Substitutions in a nanobody designed against quinol monooxygenase YgiN

The target is quinol monooxygenase YgiN from Pedobacter cryoconitis.

Target sequence: MITYITKFQSDGAESSAALKSIFAELQKNTPLEPGCISYQVYTTENHPDLFYILEKWQSQQDFEGHLEVIRAGSYIEKASEYITEAIESIKLLEFN

Starting nanobody, numbered sequentially along the chain: QVQLVETGGGLVQPGGSLRLSCAASGFKFRMVDMGWARQVPGKGLEWVSYIDTDGDTYYQDSVKGRFTISRDNAKSTVYLQMNSLKPEDTAVYYCATLLRLSEDDVFRFSWGQGTQVTVSS

Here is the predicted structure of the unmutated complex.
Amino acid sequence: MITYITKFQSDGAESSAALKSIFAELQKNTPLEPGCISYQVYTTENHPDLFYILEKWQSQQDFEGHLEVIRAGSYIEKASEYITEAIESIKLLEFN
Amino acid sequence: QVQLVETGGGLVQPGGSLRLSCAASGFKFRMVDMGWARQVPGKGLEWVSYIDTDGDTYYQDSVKGRFTISRDNAKSTVYLQMNSLKPEDTAVYYCATLLRLSEDDVFRFSWGQGTQVTVSS
Repeated sequence: MITYITKFQSDGAESSAALKSIFAELQKNTPLEPGCISYQVYTTENHPDLFYILEKWQSQQDFEGHLEVIRAGSYIEKASEYITEAIESIKLLEFN
Repeated sequence: QVQLVETGGGLVQPGGSLRLSCAASGFKFRMVDMGWARQVPGKGLEWVSYIDTDGDTYYQDSVKGRFTISRDNAKSTVYLQMNSLKPEDTAVYYCATLLRLSEDDVFRFSWGQGTQVTVSS
């Protein structure tokens, strides 16, 4: 099982609304992709322009298949118009 | 839409130098990690160098000390300065938007048409 968390930082209601539109499409469609265990966008209570995506995949290969979908849809480039910090993506390991 | 255009390739003798340029458009360049990959004859694509949005640079072992990646966010351009070129550096060089998957592997989101670099006597 492969877990990634990705951070998106925006700076205003219009940019955040545009990101939410992108995220709504991804949250709807990504669970239908091969090997997707879960895909969820989070907002935060005190930071309205800060978003996280937590995603789990059966294998690294399945995650890389998802990256091909991201590439084909130009989602990184689209999101780049609405962020104020570089997209930060981190592979998470379970704490035991 | 998204466009990446590589220039600066050519024929050069061993030990020579070339500087590659990649003009980017259609996205907010300063917010995207960038890099160079190459298609070596008889081999698949391999990553060469990567520069993140903070300006930190990464290199494949075979080019460390010889190649320098840089970016100019005002011009939406990434560069690769290639010094001490060897025949094994002969390849088509592609500029790309990237995610680094491992020390020696990158995932390319978008890339250009490439520019040929030929190192030969």

All structures and changes in binding described here are computed from modelled complexes, not measured.

1. The first candidate combines G26Y in CDR1 with L101F in CDR3 and is predicted to diminish binding sharply. In the starting design, binder G26 only grazes target E81, while L101 rests against target E64. The variant cannot be placed reliably on the target, so its contacts are unknown. Either new ring may be too bulky, but their effects cannot be separated. The starting design remains the current lead.

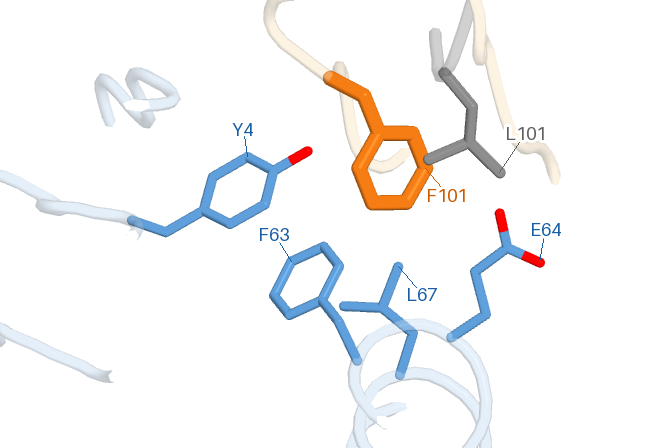
L101F laid onto the earlier pose near target Y4, F63, E64 and L67, with the old side chain gray, the new one orange and target residues blue. Here and below, any dashes link polar atoms that lie close in one sampled model; only those that persist from model to model count as bonds in the text.

2. S110V, in CDR3, is expected to hurt. The binder's serine forms a hydrogen bond to E77, on a target helix, and the valine variant yields no dependable model of the complex. Valine has no hydroxyl, so the likely cost is replacing a polar partner of the carboxylate with a nonpolar group.

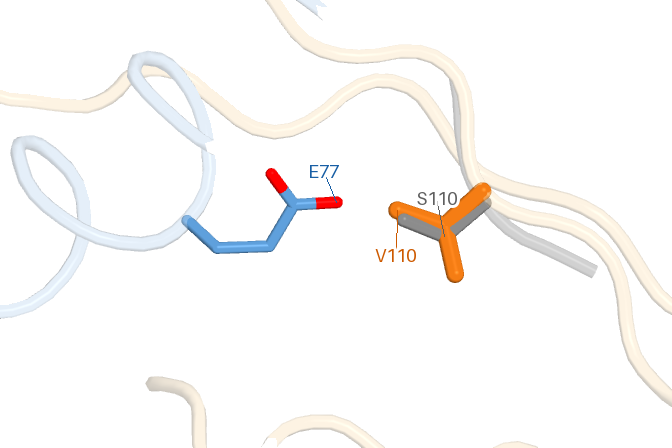
S110V laid onto the earlier pose beside target E77.

3. The CDR3 substitution L101I is predicted to be harmless, with no clear gain. Isoleucine keeps the leucine's contact with target E64 and also reaches target L67. The site appears to accept either branching pattern in an aliphatic side chain of this size, and the current lead keeps leucine.

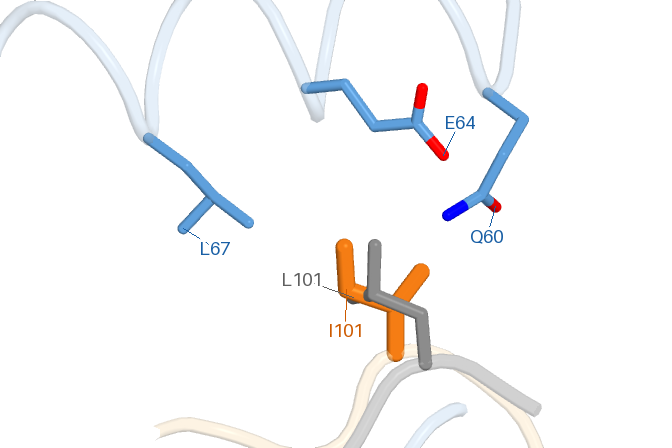
L101I with target Q60, E64 and L67.

4. F27A, in CDR1, is disfavored by the calculation. The binder's phenyl ring lies against target E77, and no reliable arrangement emerges with alanine. Although glutamate ends in a charge, its methylene groups offer a surface for packing, which a lone methyl group is probably too short to cover.

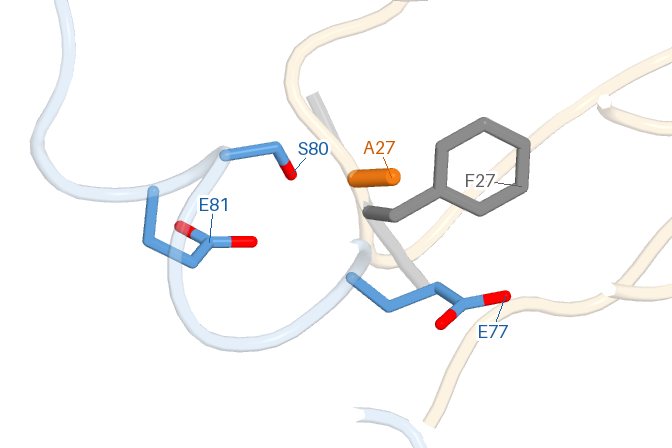
F27A with target E77, S80 and E81.

5. Predicted binding is essentially unchanged by L99I in CDR3. Leucine sits against target L67, whereas isoleucine only brushes target S89. Giving up the L67 contact at little cost suggests that it contributes little from this position. The substitution is not carried forward.

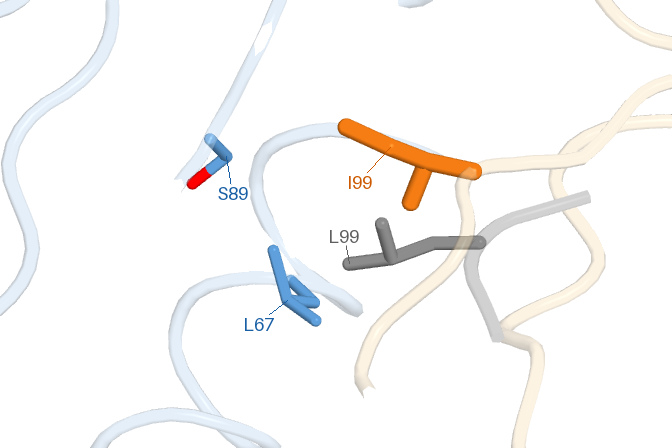
L99I with target L67 and S89.

6. The calculation is about neutral on T97N in CDR3. Asparagine preserves the threonine's hydrogen bond to target E77, and the backbone of binder R108 gains one to target R71. Either small polar side chain seems able to serve the carboxylate, while the added bond brings no evident benefit. Threonine stays.

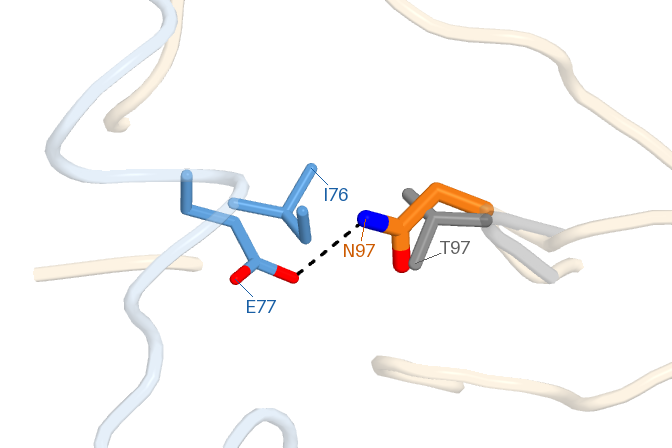
T97N with target I76 and E77.

7. Together, D105N and F109S in CDR3 are predicted to boost binding greatly. Binder position 105 has no persistent target contact before or after. F109 lies across target L67, I70, R71 and I76; serine retains only I76 among these but adds a hydrogen bond to target E77. Contacts also shift elsewhere: binder L99 trades target L67 for I76 and I87, and binder R100 meets target E88. Binder L101 leaves target E64, and binder K28 loses its bond to the backbone of target I83. A smaller, polar residue at 109 may let the loop settle differently, although neither substitution is tested alone. This candidate becomes the current lead.

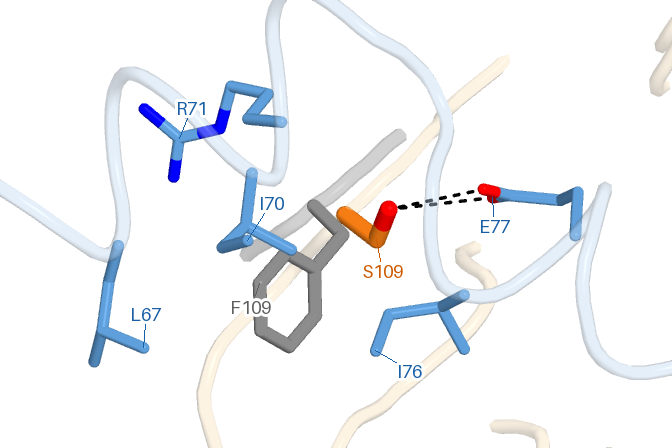
F109S with target L67, I70, R71, I76 and E77.

8. L101R is predicted to be very harmful. In the current lead, binder L101 nestles against target F63 and L67, while arginine finds no lasting contact. Binder R100 loses both its contact with target E88 and its backbone pairing with target S89. Binder L99 moves from target I87 toward L67 and I70, and binder K28 gains a bond to the backbone of target E81. The charged group probably suits this hydrophobic patch poorly and unsettles the neighboring loop.

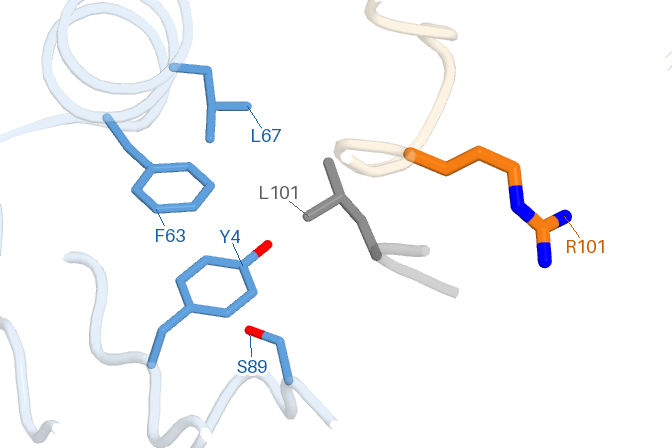
L101R with target Y4, F63, L67 and S89.

9. The calculation strongly disfavors F27Q in CDR1 paired with T97Y in CDR3. Both original residues engage target E77, F27 through packing and T97 through a hydrogen bond, and the variant has no trustworthy placement. Loss of the ring at 27, crowding at 97, or both could be responsible.

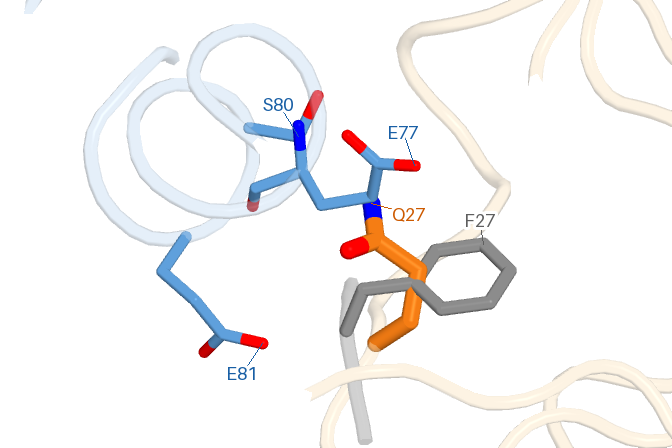
F27Q with target E77, S80 and E81.

10. S109N is predicted to diminish binding. Like serine, asparagine touches target I76 and hydrogen-bonds to E77, and it adds packing and a backbone hydrogen bond with target R71. These contacts do not explain the decline, so a longer set of interactions is no guarantee of a better fit. Serine is retained.

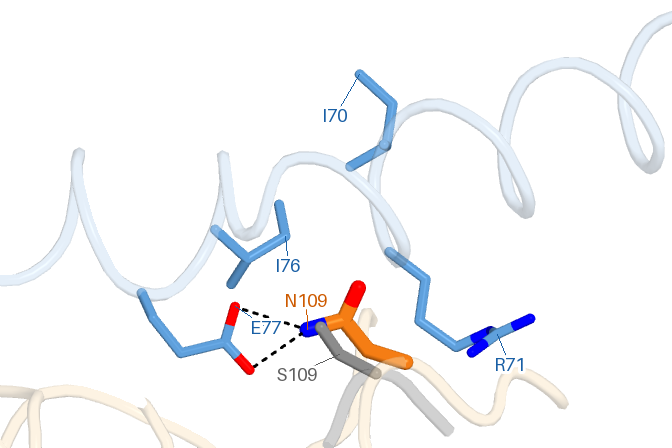
S109N with target I70, R71, I76 and E77.

11. Combining F107Y and S109K in CDR3 is expected to hurt considerably. In the current lead, binder F107 leans on target L67 and R71, and binder S109 engages target I76 and E77. The variant's binding geometry is uncertain. Lysine could in principle pair with the glutamate but may be too long for the space, and the tyrosine may carry its own cost.

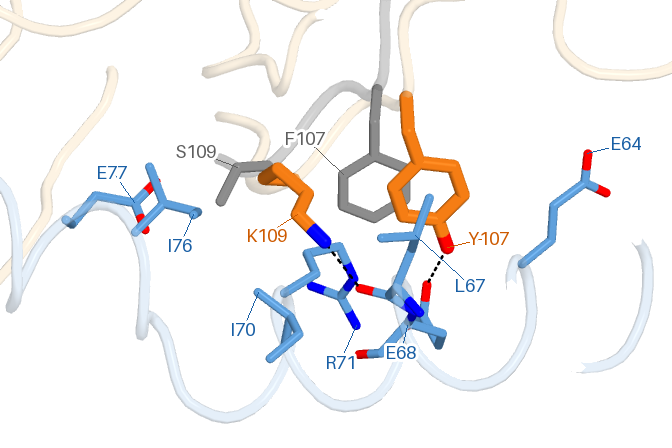
S109K and F107Y with target E64, L67, E68, I70, R71, I76 and E77.

12. F27K is strongly disfavored by the calculation. It removes the ring that covers target E77, and no convincing complex results, despite the nearby acidic residues. Taken with the alanine result, this suggests that binder position 27 needs a broad nonpolar surface more than a complementary charge.

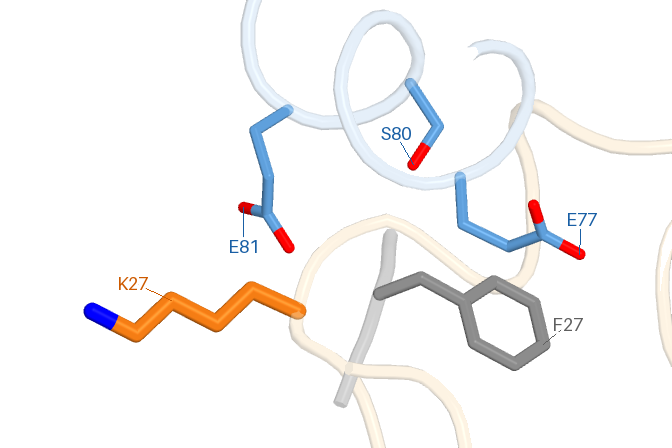
F27K laid onto the earlier pose near target E77, S80 and E81.

13. K28N, in CDR1, is predicted to be helpful. Both residues lie against target S80 and E81 and bond to them through the binder backbone. Asparagine adds a side-chain hydrogen bond to the backbone of target S80. Its short amide plausibly fits this end of the helix better than a long, flexible lysine. K28N joins D105N and F109S in the current lead.

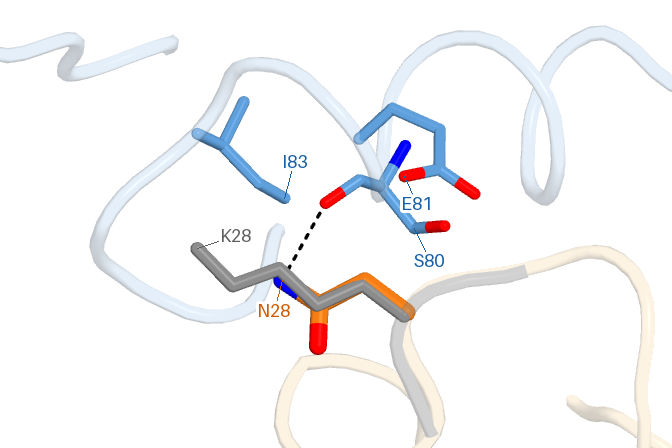
K28N with target S80, E81 and I83.

14. On its own, F107Y is predicted to diminish binding sharply. Tyrosine keeps the contact with target L67 and bonds to the backbone of target E68, but gives up the phenylalanine's packing against target R71. Binder R108 also loses its backbone bond to R71, and binder M31 leaves target S80. Accommodating the hydroxyl may draw the loop away from R71, at a cost the new bond does not repay.

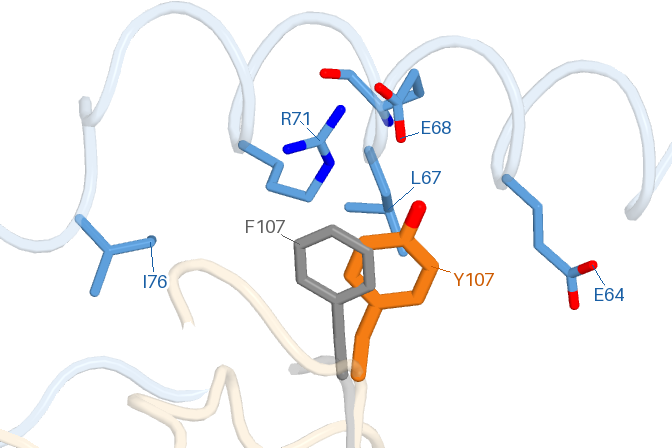
F107Y with target E64, L67, E68, R71 and I76.

15. F107Y together with S102G, also in CDR3, is expected to hurt, though less than F107Y alone. Binder S102 only skims target K91, whereas glycine makes backbone hydrogen bonds to target E88 and the backbone of S89. Binder Y107 touches target L67 and bonds to both the backbone and side chain of E68, but binder positions 107 and 108 again lose target R71. The flexibility of glycine may offset part of the penalty by letting the loop pair with the target strand. Neither substitution is kept.

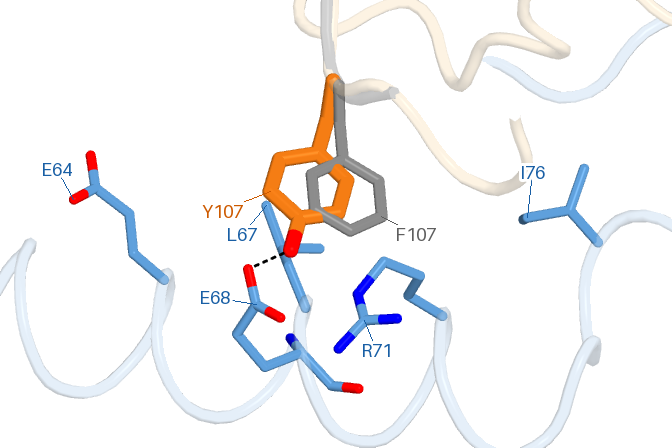
F107Y in the double substitution, with target E64, L67, E68, R71 and I76.

16. The CDR1 substitution V32Y is predicted to be very harmful. Valine makes only glancing contact with target S80, and the tyrosine variant cannot be positioned with confidence. So slight a contact hardly explains the loss; the large ring may instead crowd the target helix or distort CDR1.

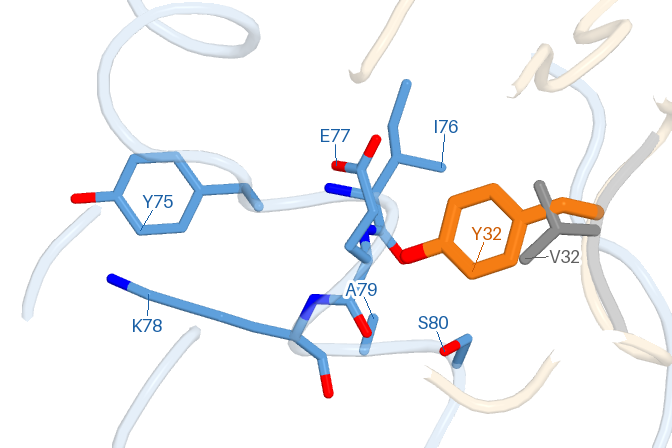
V32Y laid onto the earlier pose beside target Y75 through S80.

17. The calculation heavily disfavors S109Y. Tyrosine lies against target R71 and I76 but forfeits the serine's hydrogen bond to target E77, and the backbone bond from binder R108 to R71 disappears. Along with the asparagine result, this points to a need for a hydrogen-bond donor on a very short side chain.

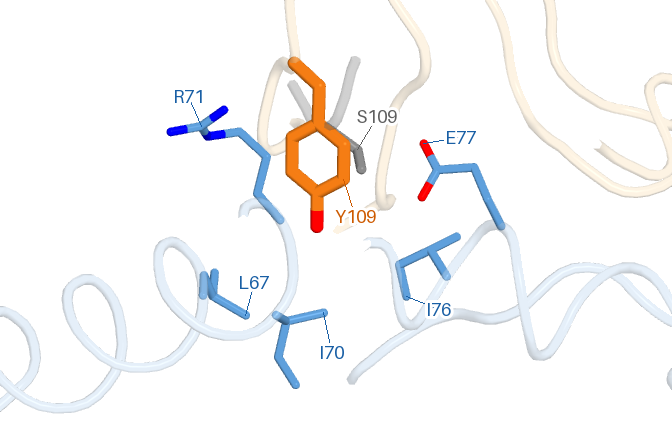
S109Y with target L67, I70, R71, I76 and E77.

18. R108L, in CDR3, is predicted to boost binding. The hydrogen bond to target R71 comes from the binder backbone and survives the change, while binder L99 gains contact with target S89. The leucine side chain makes no new contact that would account for the gain, but removing a positive charge near R71 may ease repulsion. This candidate becomes the current lead.

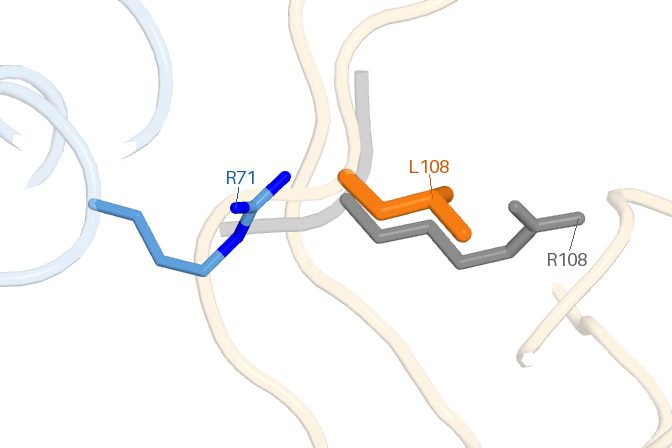
R108L with target R71.

The best design overall carries K28N, D105N, R108L and F109S. It is predicted to bind far better than the starting nanobody, and its interface is modelled with confidence.

Final sequence: QVQLVETGGGLVQPGGSLRLSCAASGFNFRMVDMGWARQVPGKGLEWVSYIDTDGDTYYQDSVKGRFTISRDNAKSTVYLQMNSLKPEDTAVYYCATLLRLSEDNVFLSSWGQGTQVTVSS

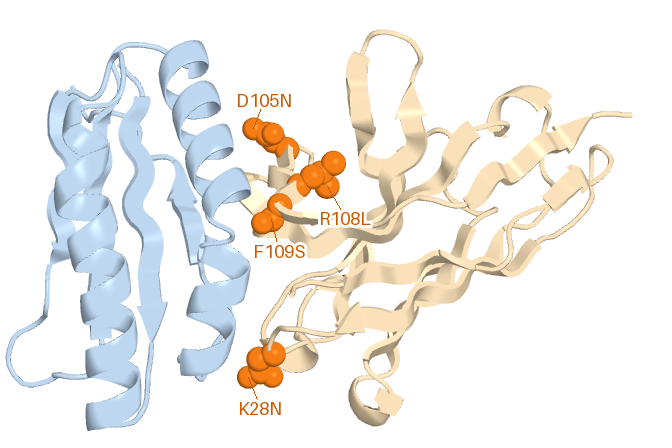
The whole final complex, with the target pale blue, the binder pale orange and side chains that differ from the start as orange spheres.

The predictions favor a binder that surrounds target E77. Binder T97, S109 and S110 supply hydrogen bonds from small polar side chains, while V2 and the ring of F27 provide packing. Asparagine is tolerated at 97, but serine is the preferred residue among those tried at 109. Nearby, binder N28 offers a short amide to target S80, and binder M31 and T53 cover the target loop from I83 to A86.

The rest of the modelled interface is largely nonpolar on the binder side. F107 covers target L67, I70, R71 and I76, L101 meets target Y4 and F63, and L99 meets target I87 and S89. Target R71 also receives packing from binder W111 and a backbone bond from binder position 108, where leucine is favored over arginine. The calculations argue against positive charge at binder positions 27 and 101, removal of the ring at 27, valine at 110, a hydroxyl on the ring at 107, and added bulk at 32 or 109.